Nanobody design against a PqqD family protein

The target is a PqqD family protein from a Leptospiraceae bacterium, possibly one domain of it: MNQVMQNKAITPETIFKAGQDVSWREVDGQVVCMHLDNGEYFTLNGAAGVVWRSVLDGKNIHETAEQLKETYGIEAERAATDAQNFVRDLLESGLIEPAA

The starting nanobody, numbered sequentially along its chain, is: QVQLQESGGGLVQAGGSLRLSCAASGRTDSIYVMGWFRQAPGKEREFVATINLRSGFAYYTDSVKGRFTISRDNAKNTVYLQMNSLKPDDTAVYYCAASDSRGFRLRNPDDYDYWGQGTQVTVSS

Predicted structure:
């Protein structure tokens, strides 16, 4: 019988960490990420970089949206939507995962 | 309709650098992703790099990682490809492409709706 790992629900309060086997560093204000297992390579600029740093500082999606709002002077509703979308992109790329 | 215009190609010695630009015009507010492909003589067009215009999240083919950087200036509707540490194998016609798709990791030419005319990059040894 195969056991499927139970996925944790993603909410505005969810906290994340760097994905397993992800190497990352900042170079000239740009975040560079690589999967050590398959070599996939990414750079995170602008808003994606802000979200990355916020998430790795232990902030949840709601707090990350506040960071986007503060950094770019955008409306709260747009900041919340952007934070959710950008976190989803990081999750789908395997660069971050929910913290246990 | 969206029109794409590449510039910045040329001849450069191995180890050198070039910066390609791609200016988008027309109905650019529908574009979510822009990227670069390249085609060497006798070979198929291959993916180089792509960037999400909303987030700045960028993805690269393996052979250019650490050497090429894609970036954008949304105020000018322009993306750039900074190519450092160029090698003779980087010689190709470079094409800018854009997509209305909201997908991620758009590596397939069929994922792209609009294409530029191409700019030649030649790297001599």
């Amino acid at each position: 019988m195969n056991q499927v790992m139970q996925n944790k629900a993603i909410t505005p309060e969810t906290i994340f960490k760097a994905g397993q086997d992800v190497s990352w560093r900042e170079v000239d204000g740009q975040v560079v990420c690589m999967h050590l297992d398959n070599g996939e390579y990414f750079t995170l600029n602008g808003a994606a970089g802000v979200v990355w740093r916020s998430v790795l500082d232990g902030k949840n999606i709601h707090e990350t949206a506040e960071q986007l709002k503060e950094t770019y002077g955008i409306e709260a509703e747009r900041a919340a939507t952007d934070a959710q979308n950008f976190v989803r992109d990081l999750l789908e790329s395997g660069l971050i995962e929910p913290a246990a | 309709q969206v029109q794409l215009q590449e510039s910045g190609g040329g001849l450069v010695q191995a180890g050198g650098s070039l910066r390609l630009s791609c200016a988008a015009s027309g109905r650019t507010d529908s574009i979510y992703v822009m990227g670069w492909f390249r085609q060497a003589p006798g070979k198929e067009r291959e993916f180089v790099a792509t960037i999400n215009l909303r987030s700045g999240f960028a993805y690269y083919t393996d052979s250019v990682k650490g050497r090429f950087t894609i970036s954008r200036d949304n105020a000018k509707n322009t993306v750039y490809l900074q190519m450092n540490s160029l090698k003779p194998d980087d010689t190709a016609v470079y094409y800018c492409a854009a997509s209305d798709s909201r997908g991620f990791r758009l590596r397939n030419p069929d994922d792209y709706d609009y294409w530029g005319q191409g700019t030649q990059v030649t790297v001599s040894s």

All structures and binding effects described here are computed predictions, and none comes from a measurement.

Q: What does S55N/F57L/A58V/F104P do to the starting nanobody?

A: It is predicted to be advantageous and becomes the reference, the design on which later steps build. In CDR2, N55 keeps the serine's backbone hydrogen bond to target A48, adds one to A47 and bonds to D89. L57 lies against target F42, L44 and L90, giving up the phenylalanine's contacts with D89, S93 and L95. V58 retains the backbone bond to target T43, while P104 in CDR3 meets D89 and S93 instead of F42 and S93. Framework residues Y60 and K65 lose some contacts. The added hydrogen bonds may help, but no replacement can be credited alone.

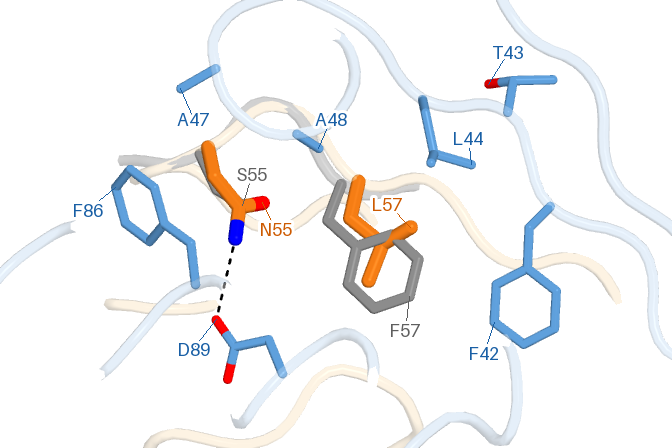
Binder replacements F57L and S55N near target F42, L44, A48 and D89, with old side chains gray, new ones orange and target residues blue. These views use one predicted model apiece and draw its polar contacts as dashes; only those that persist from model to model count as bonds in the text.

Q: How does R54E/V58A/R107L compare?

A: It comes out far ahead in the prediction and is the new reference. E54 touches target F86 as the arginine did, and A58 keeps the backbone bond to T43. L107 in CDR3 gives up a salt bridge to target E40. Meanwhile, binder Y60 regains its hold on target T43, and a like-charge encounter between binder R102 and target R88 disappears. Either could contribute, though the replacements' shares are unresolved.

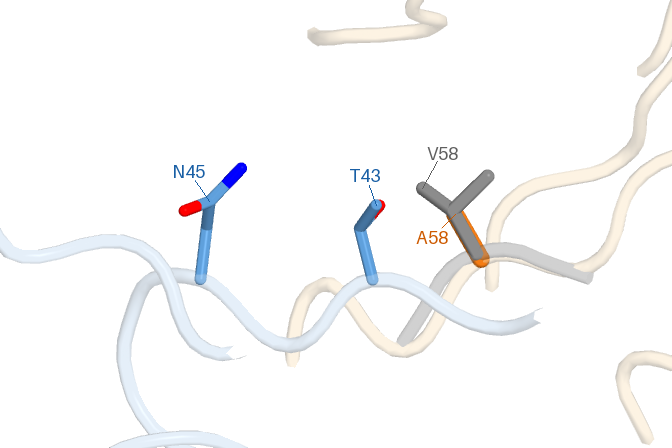
Binder replacement V58A beside target T43 and N45.

Q: What happens with G56T/A58I/Y59D/R105F?

A: It is predicted to be severely damaging, and no reliable binding arrangement emerges. Y59D puts an acid where a ring lay against target E40 and F42, and R105F removes a salt bridge to E40. Both plausibly suit that acidic spot poorly, while the larger residues at 56 and 58 may crowd the target strand around T43.

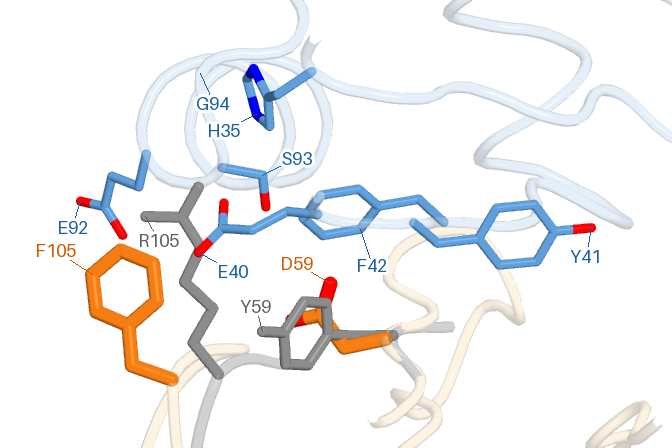
Binder R105F and Y59D, laid onto the reference's pose, near target E40, F42 and S93.

Q: And with N55Q/L57I/Y59F/R102Y?

A: This falls far behind in the prediction, with the binder's placement uncertain. The first three replacements are chemically modest, but N55Q lengthens a side chain bonded to target D89, and L57I alters the shape resting against F42 and L44. R102Y, in CDR3, removes a salt bridge to D89. The cause cannot be singled out.

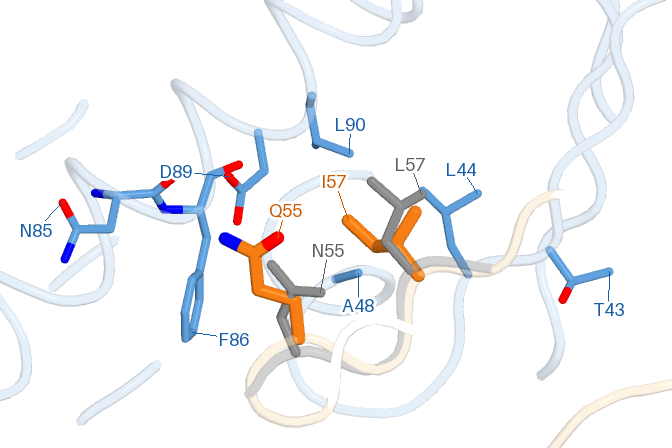
Binder N55Q and L57I, laid onto the reference's pose, near target L44, A48, D89 and L90.

Q: What does R102N do by itself?

A: It is expected to reduce affinity. The arginine rests against target N85 and pairs with D89, whereas the shorter, neutral asparagine makes no lasting contact. Reach and positive charge therefore appear useful beside this helix.

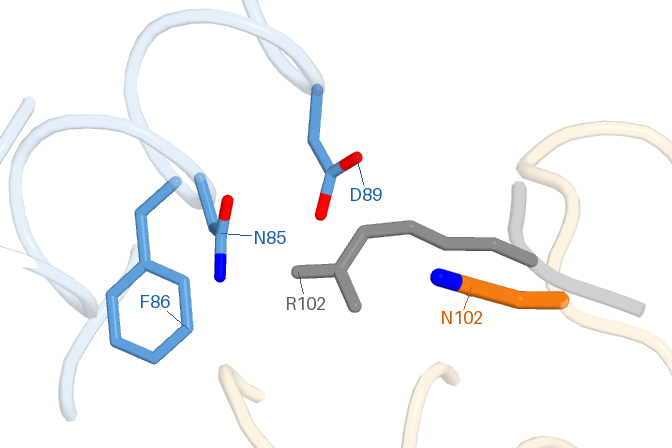
Binder replacement R102N near target N85, F86 and D89.

Q: How does N52R/G56A/L57I/R102D fare?

A: It is expected to reduce affinity sharply, and the complex cannot be modelled with confidence. In the reference, binder N52 and R102 both bond to target D89. This step replaces both and brings a negative charge toward that acid, a plausible liability, although the two other CDR2 replacements may also matter.

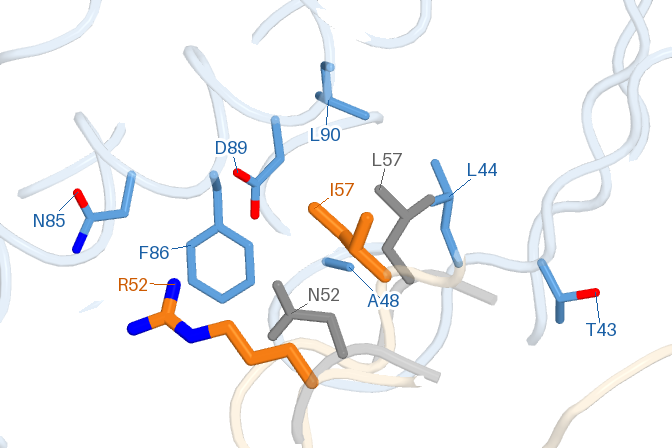
Binder replacements L57I and N52R near target L44, F86, D89 and L90.

Q: What is the effect of E54I/Y59H/R102N/R105K?

A: The set is predicted to be strongly damaging. I54 still touches target F86, but H59 keeps only F42 and loses E40, and N102 merely grazes D89. K105 preserves the salt bridge to target E40 without the arginine's hydrogen bond and contact with S93. These losses probably add to the cost of R102N alone.

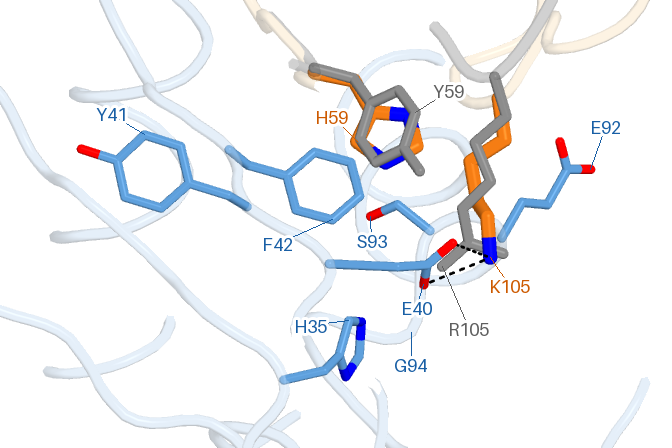
Binder replacements R105K and Y59H near target E40, F42 and S93.

Q: What follows from A58G?

A: It is expected to enhance affinity and is carried forward as the reference. Glycine keeps the backbone hydrogen bond to target T43, and binder L57 loses its contact with D89. The contacts do not explain the gain, though a residue without a side chain may settle more easily against the target strand.

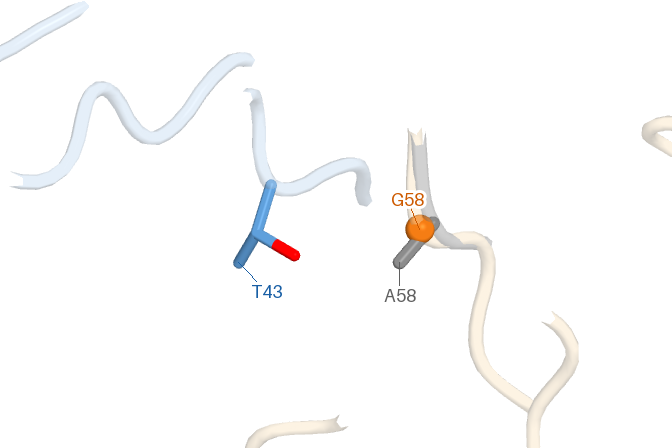
Binder replacement A58G beside target T43.

Q: Where does E54R/L57I/Y59R land?

A: It lands far behind in the prediction, without a dependable model of the complex. R54 was already present in the starting interface, which casts more suspicion on the other two. L57I moves a branch closer to the backbone beside target F42 and L44, and Y59R removes the ring and hydroxyl that engage F42 and E40.

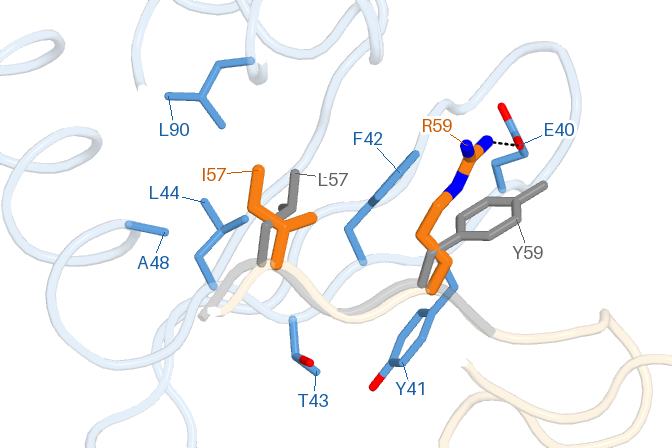
Binder replacements L57I and Y59R near target E40, F42, L44 and L90.

Q: What about L57S alone?

A: It is predicted to be severely damaging, leaving no trustworthy docking. Leucine covers the hydrophobic patch formed by target F42, L44 and L90. A small, polar serine presumably cannot fill that space, which points to position 57 as an anchor.

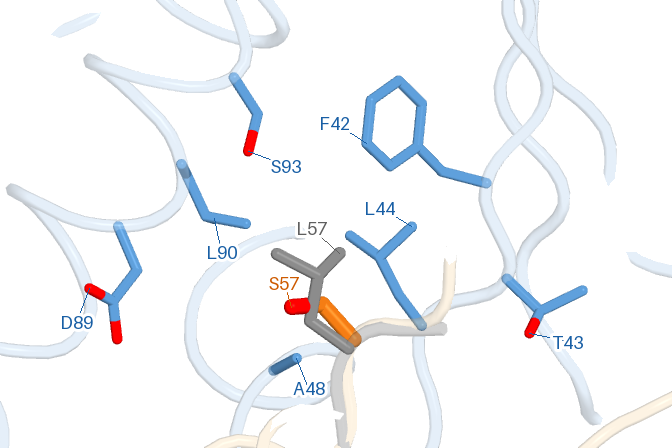
Binder L57S, laid onto the reference's pose, near target F42, L44 and L90.

Q: How does N55F/L57M/G58I/Y59T turn out?

A: A large loss of affinity is expected, and the binder finds no convincing position. F55 lacks the amide that bonds to target D89, M57 reshapes the anchor, I58 adds bulk beside T43, and T59 lacks the ring that lies against F42. Any of these could be responsible.

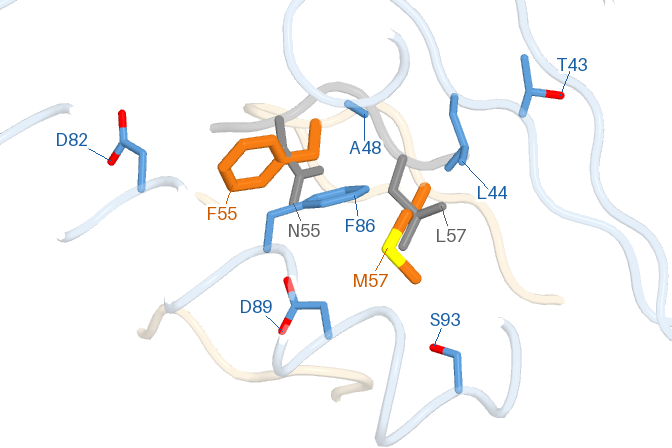
Binder replacements N55F and L57M near target L44, A48, F86 and D89.

Q: What does E54D change?

A: It is predicted to be tolerated, with essentially no difference, so the reference keeps E54. The shorter acid still touches target F86, and binder R102 gains some contact with D89. Side-chain length seems to matter little here.

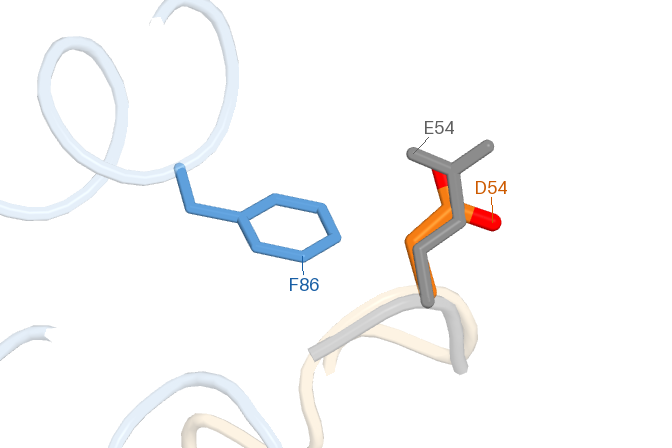
Binder replacement E54D beside target F86.

Q: What is the result of G58N?

A: It comes out far behind in the prediction, and the binding geometry becomes uncertain. Position 58 bonds to target T43 through its backbone, as glycine, alanine and valine all do in earlier references. Asparagine's polar side chain may fit poorly where the chains approach so closely.

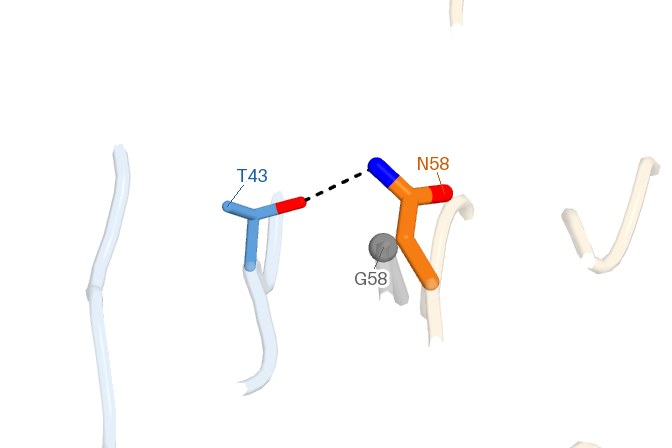
Binder replacement G58N beside target T43.

Q: How does I31V/N55S/R102G/P104G perform?

A: It is predicted to be damaging. Position 31 in CDR1 has no stable target contact either way. S55 keeps the backbone bonds to target A47 and A48 but loses the bond to D89. The glycines give up the D89 salt bridge and the F42 contact, and binder R105 loses its bonds to the backbone of target E92 and S93. A looser CDR3 may be part of the cost.

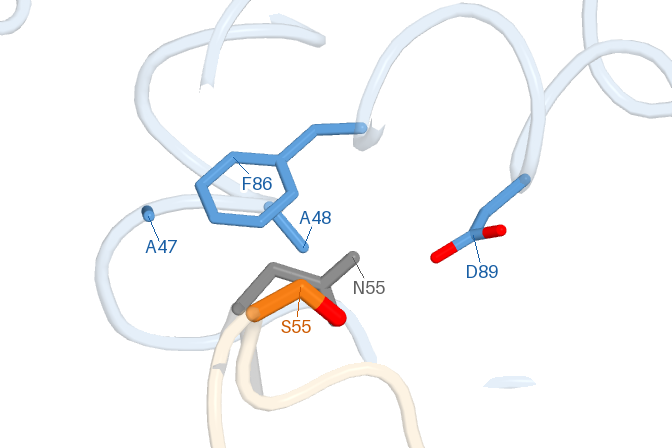
Binder replacement N55S near target A47, A48, F86 and D89.

Q: What comes of L57F/G58D/R102K/P104T?

A: It is expected to reduce affinity greatly, and the modelled binder sits differently. F57 now meets target R25, V27, V32 and Y41, while D58 pairs with R25 instead of T43. K102 has no lasting contact, and T104 only brushes target G39. Since F57 fits the original site in the starting design, D58 is a likelier cause of the shift, though it is not tested alone.

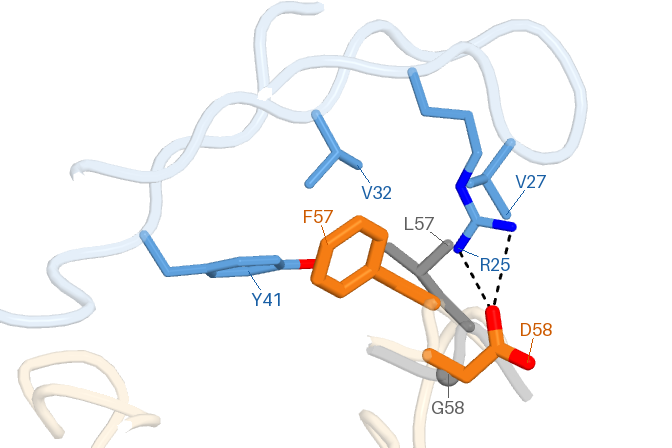
Binder L57F and G58D, with the old binder laid onto the variant's pose, near target R25, V27, V32 and Y41.

Q: What does Y59S do on its own?

A: It is predicted to be strongly damaging. Serine still touches target F42 but loses the tyrosine's hydrogen bond and contact with E40, and a new contact between binder P104 and target E92 does not compensate. Tyrosine probably suits this spot because its ring covers F42 while its hydroxyl reaches the acid.

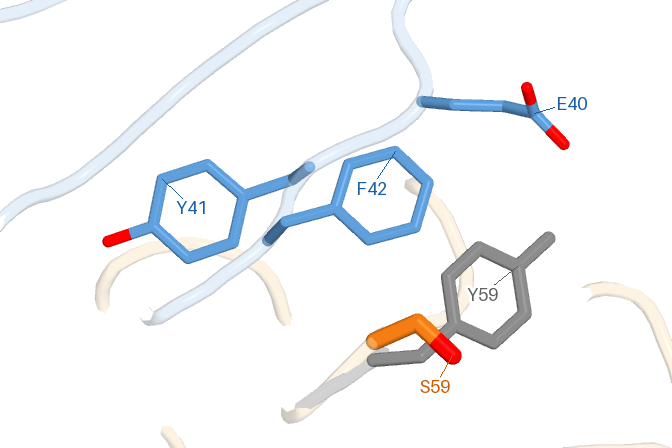
Binder replacement Y59S near target E40, Y41 and F42.

Q: How does E54A compare?

A: It comes out about level in the prediction, and the reference stays. Alanine touches target F86 just as glutamate does, suggesting that this contact needs neither a negative charge nor a long side chain.

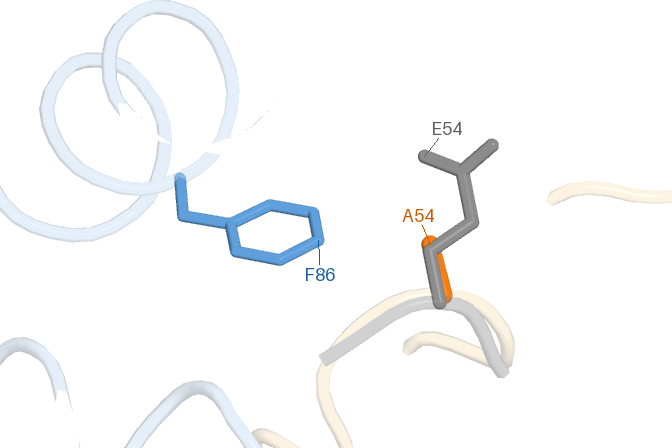
Binder replacement E54A beside target F86.

Q: What happens with E54S/N55S/R102S/P109E?

A: This is expected to reduce affinity. S54 retains target F86, and position 109 in CDR3 makes no steady contact before or after. S55 and S102 both lose their bonds to target D89, the likeliest explanation given the effect of R102N alone.

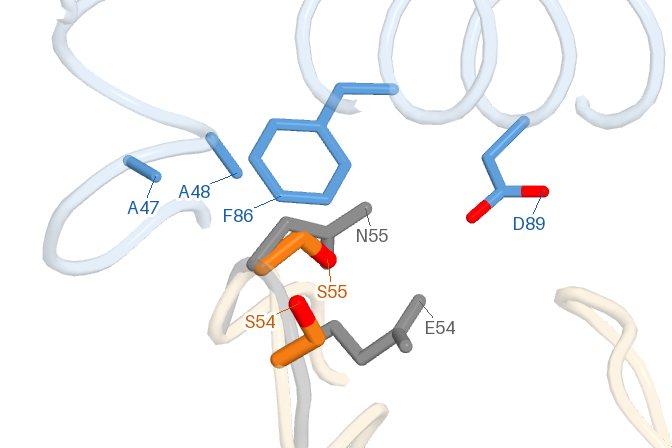
Binder replacements N55S and E54S near target A47, A48, F86 and D89.

The best design overall is the reference reached with A58G. It differs from the start by R54E/S55N/F57L/A58G/F104P/R107L and comes out far ahead of it in the prediction, with a confidently modelled interface.

Its sequence is: QVQLQESGGGLVQAGGSLRLSCAASGRTDSIYVMGWFRQAPGKEREFVATINLENGLGYYTDSVKGRFTISRDNAKNTVYLQMNSLKPDDTAVYYCAASDSRGPRLLNPDDYDYWGQGTQVTVSS

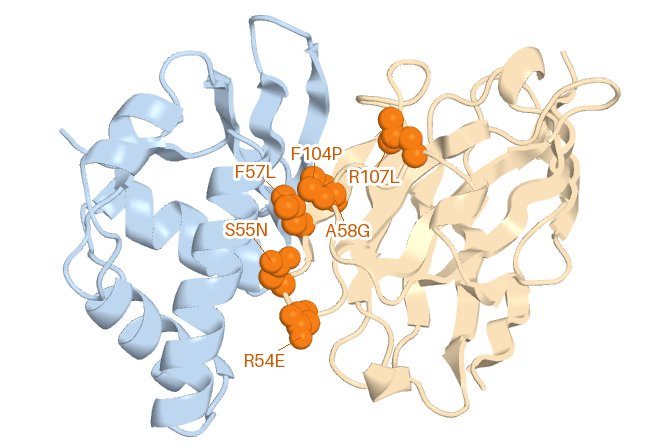
The whole final complex, with the target pale blue, the binder pale orange and side chains that differ from the start as orange spheres.

For this target, the predictions favor a binder whose CDR2 and adjoining framework lie along the target strand, with backbone bonds from positions 58 and 60 to target T43 and Y41. Glycine is preferred at 58. Leucine at 57 covers target F42, L44 and L90, and tyrosine at 59 spans F42 and E40. Target D89 is best met by binder N52, N55 and R102, while R105 links target E40 to the helix at E92 and S93. Position 54 is permissive, accepting glutamate, aspartate or alanine.

The predictions argue against serine at 57 or 59, asparagine at 58, and giving up the salt bridge from R102. Isoleucine at 57 or 58, and acids placed toward target E40 or D89, also look unpromising, but that evidence comes only from combined replacements.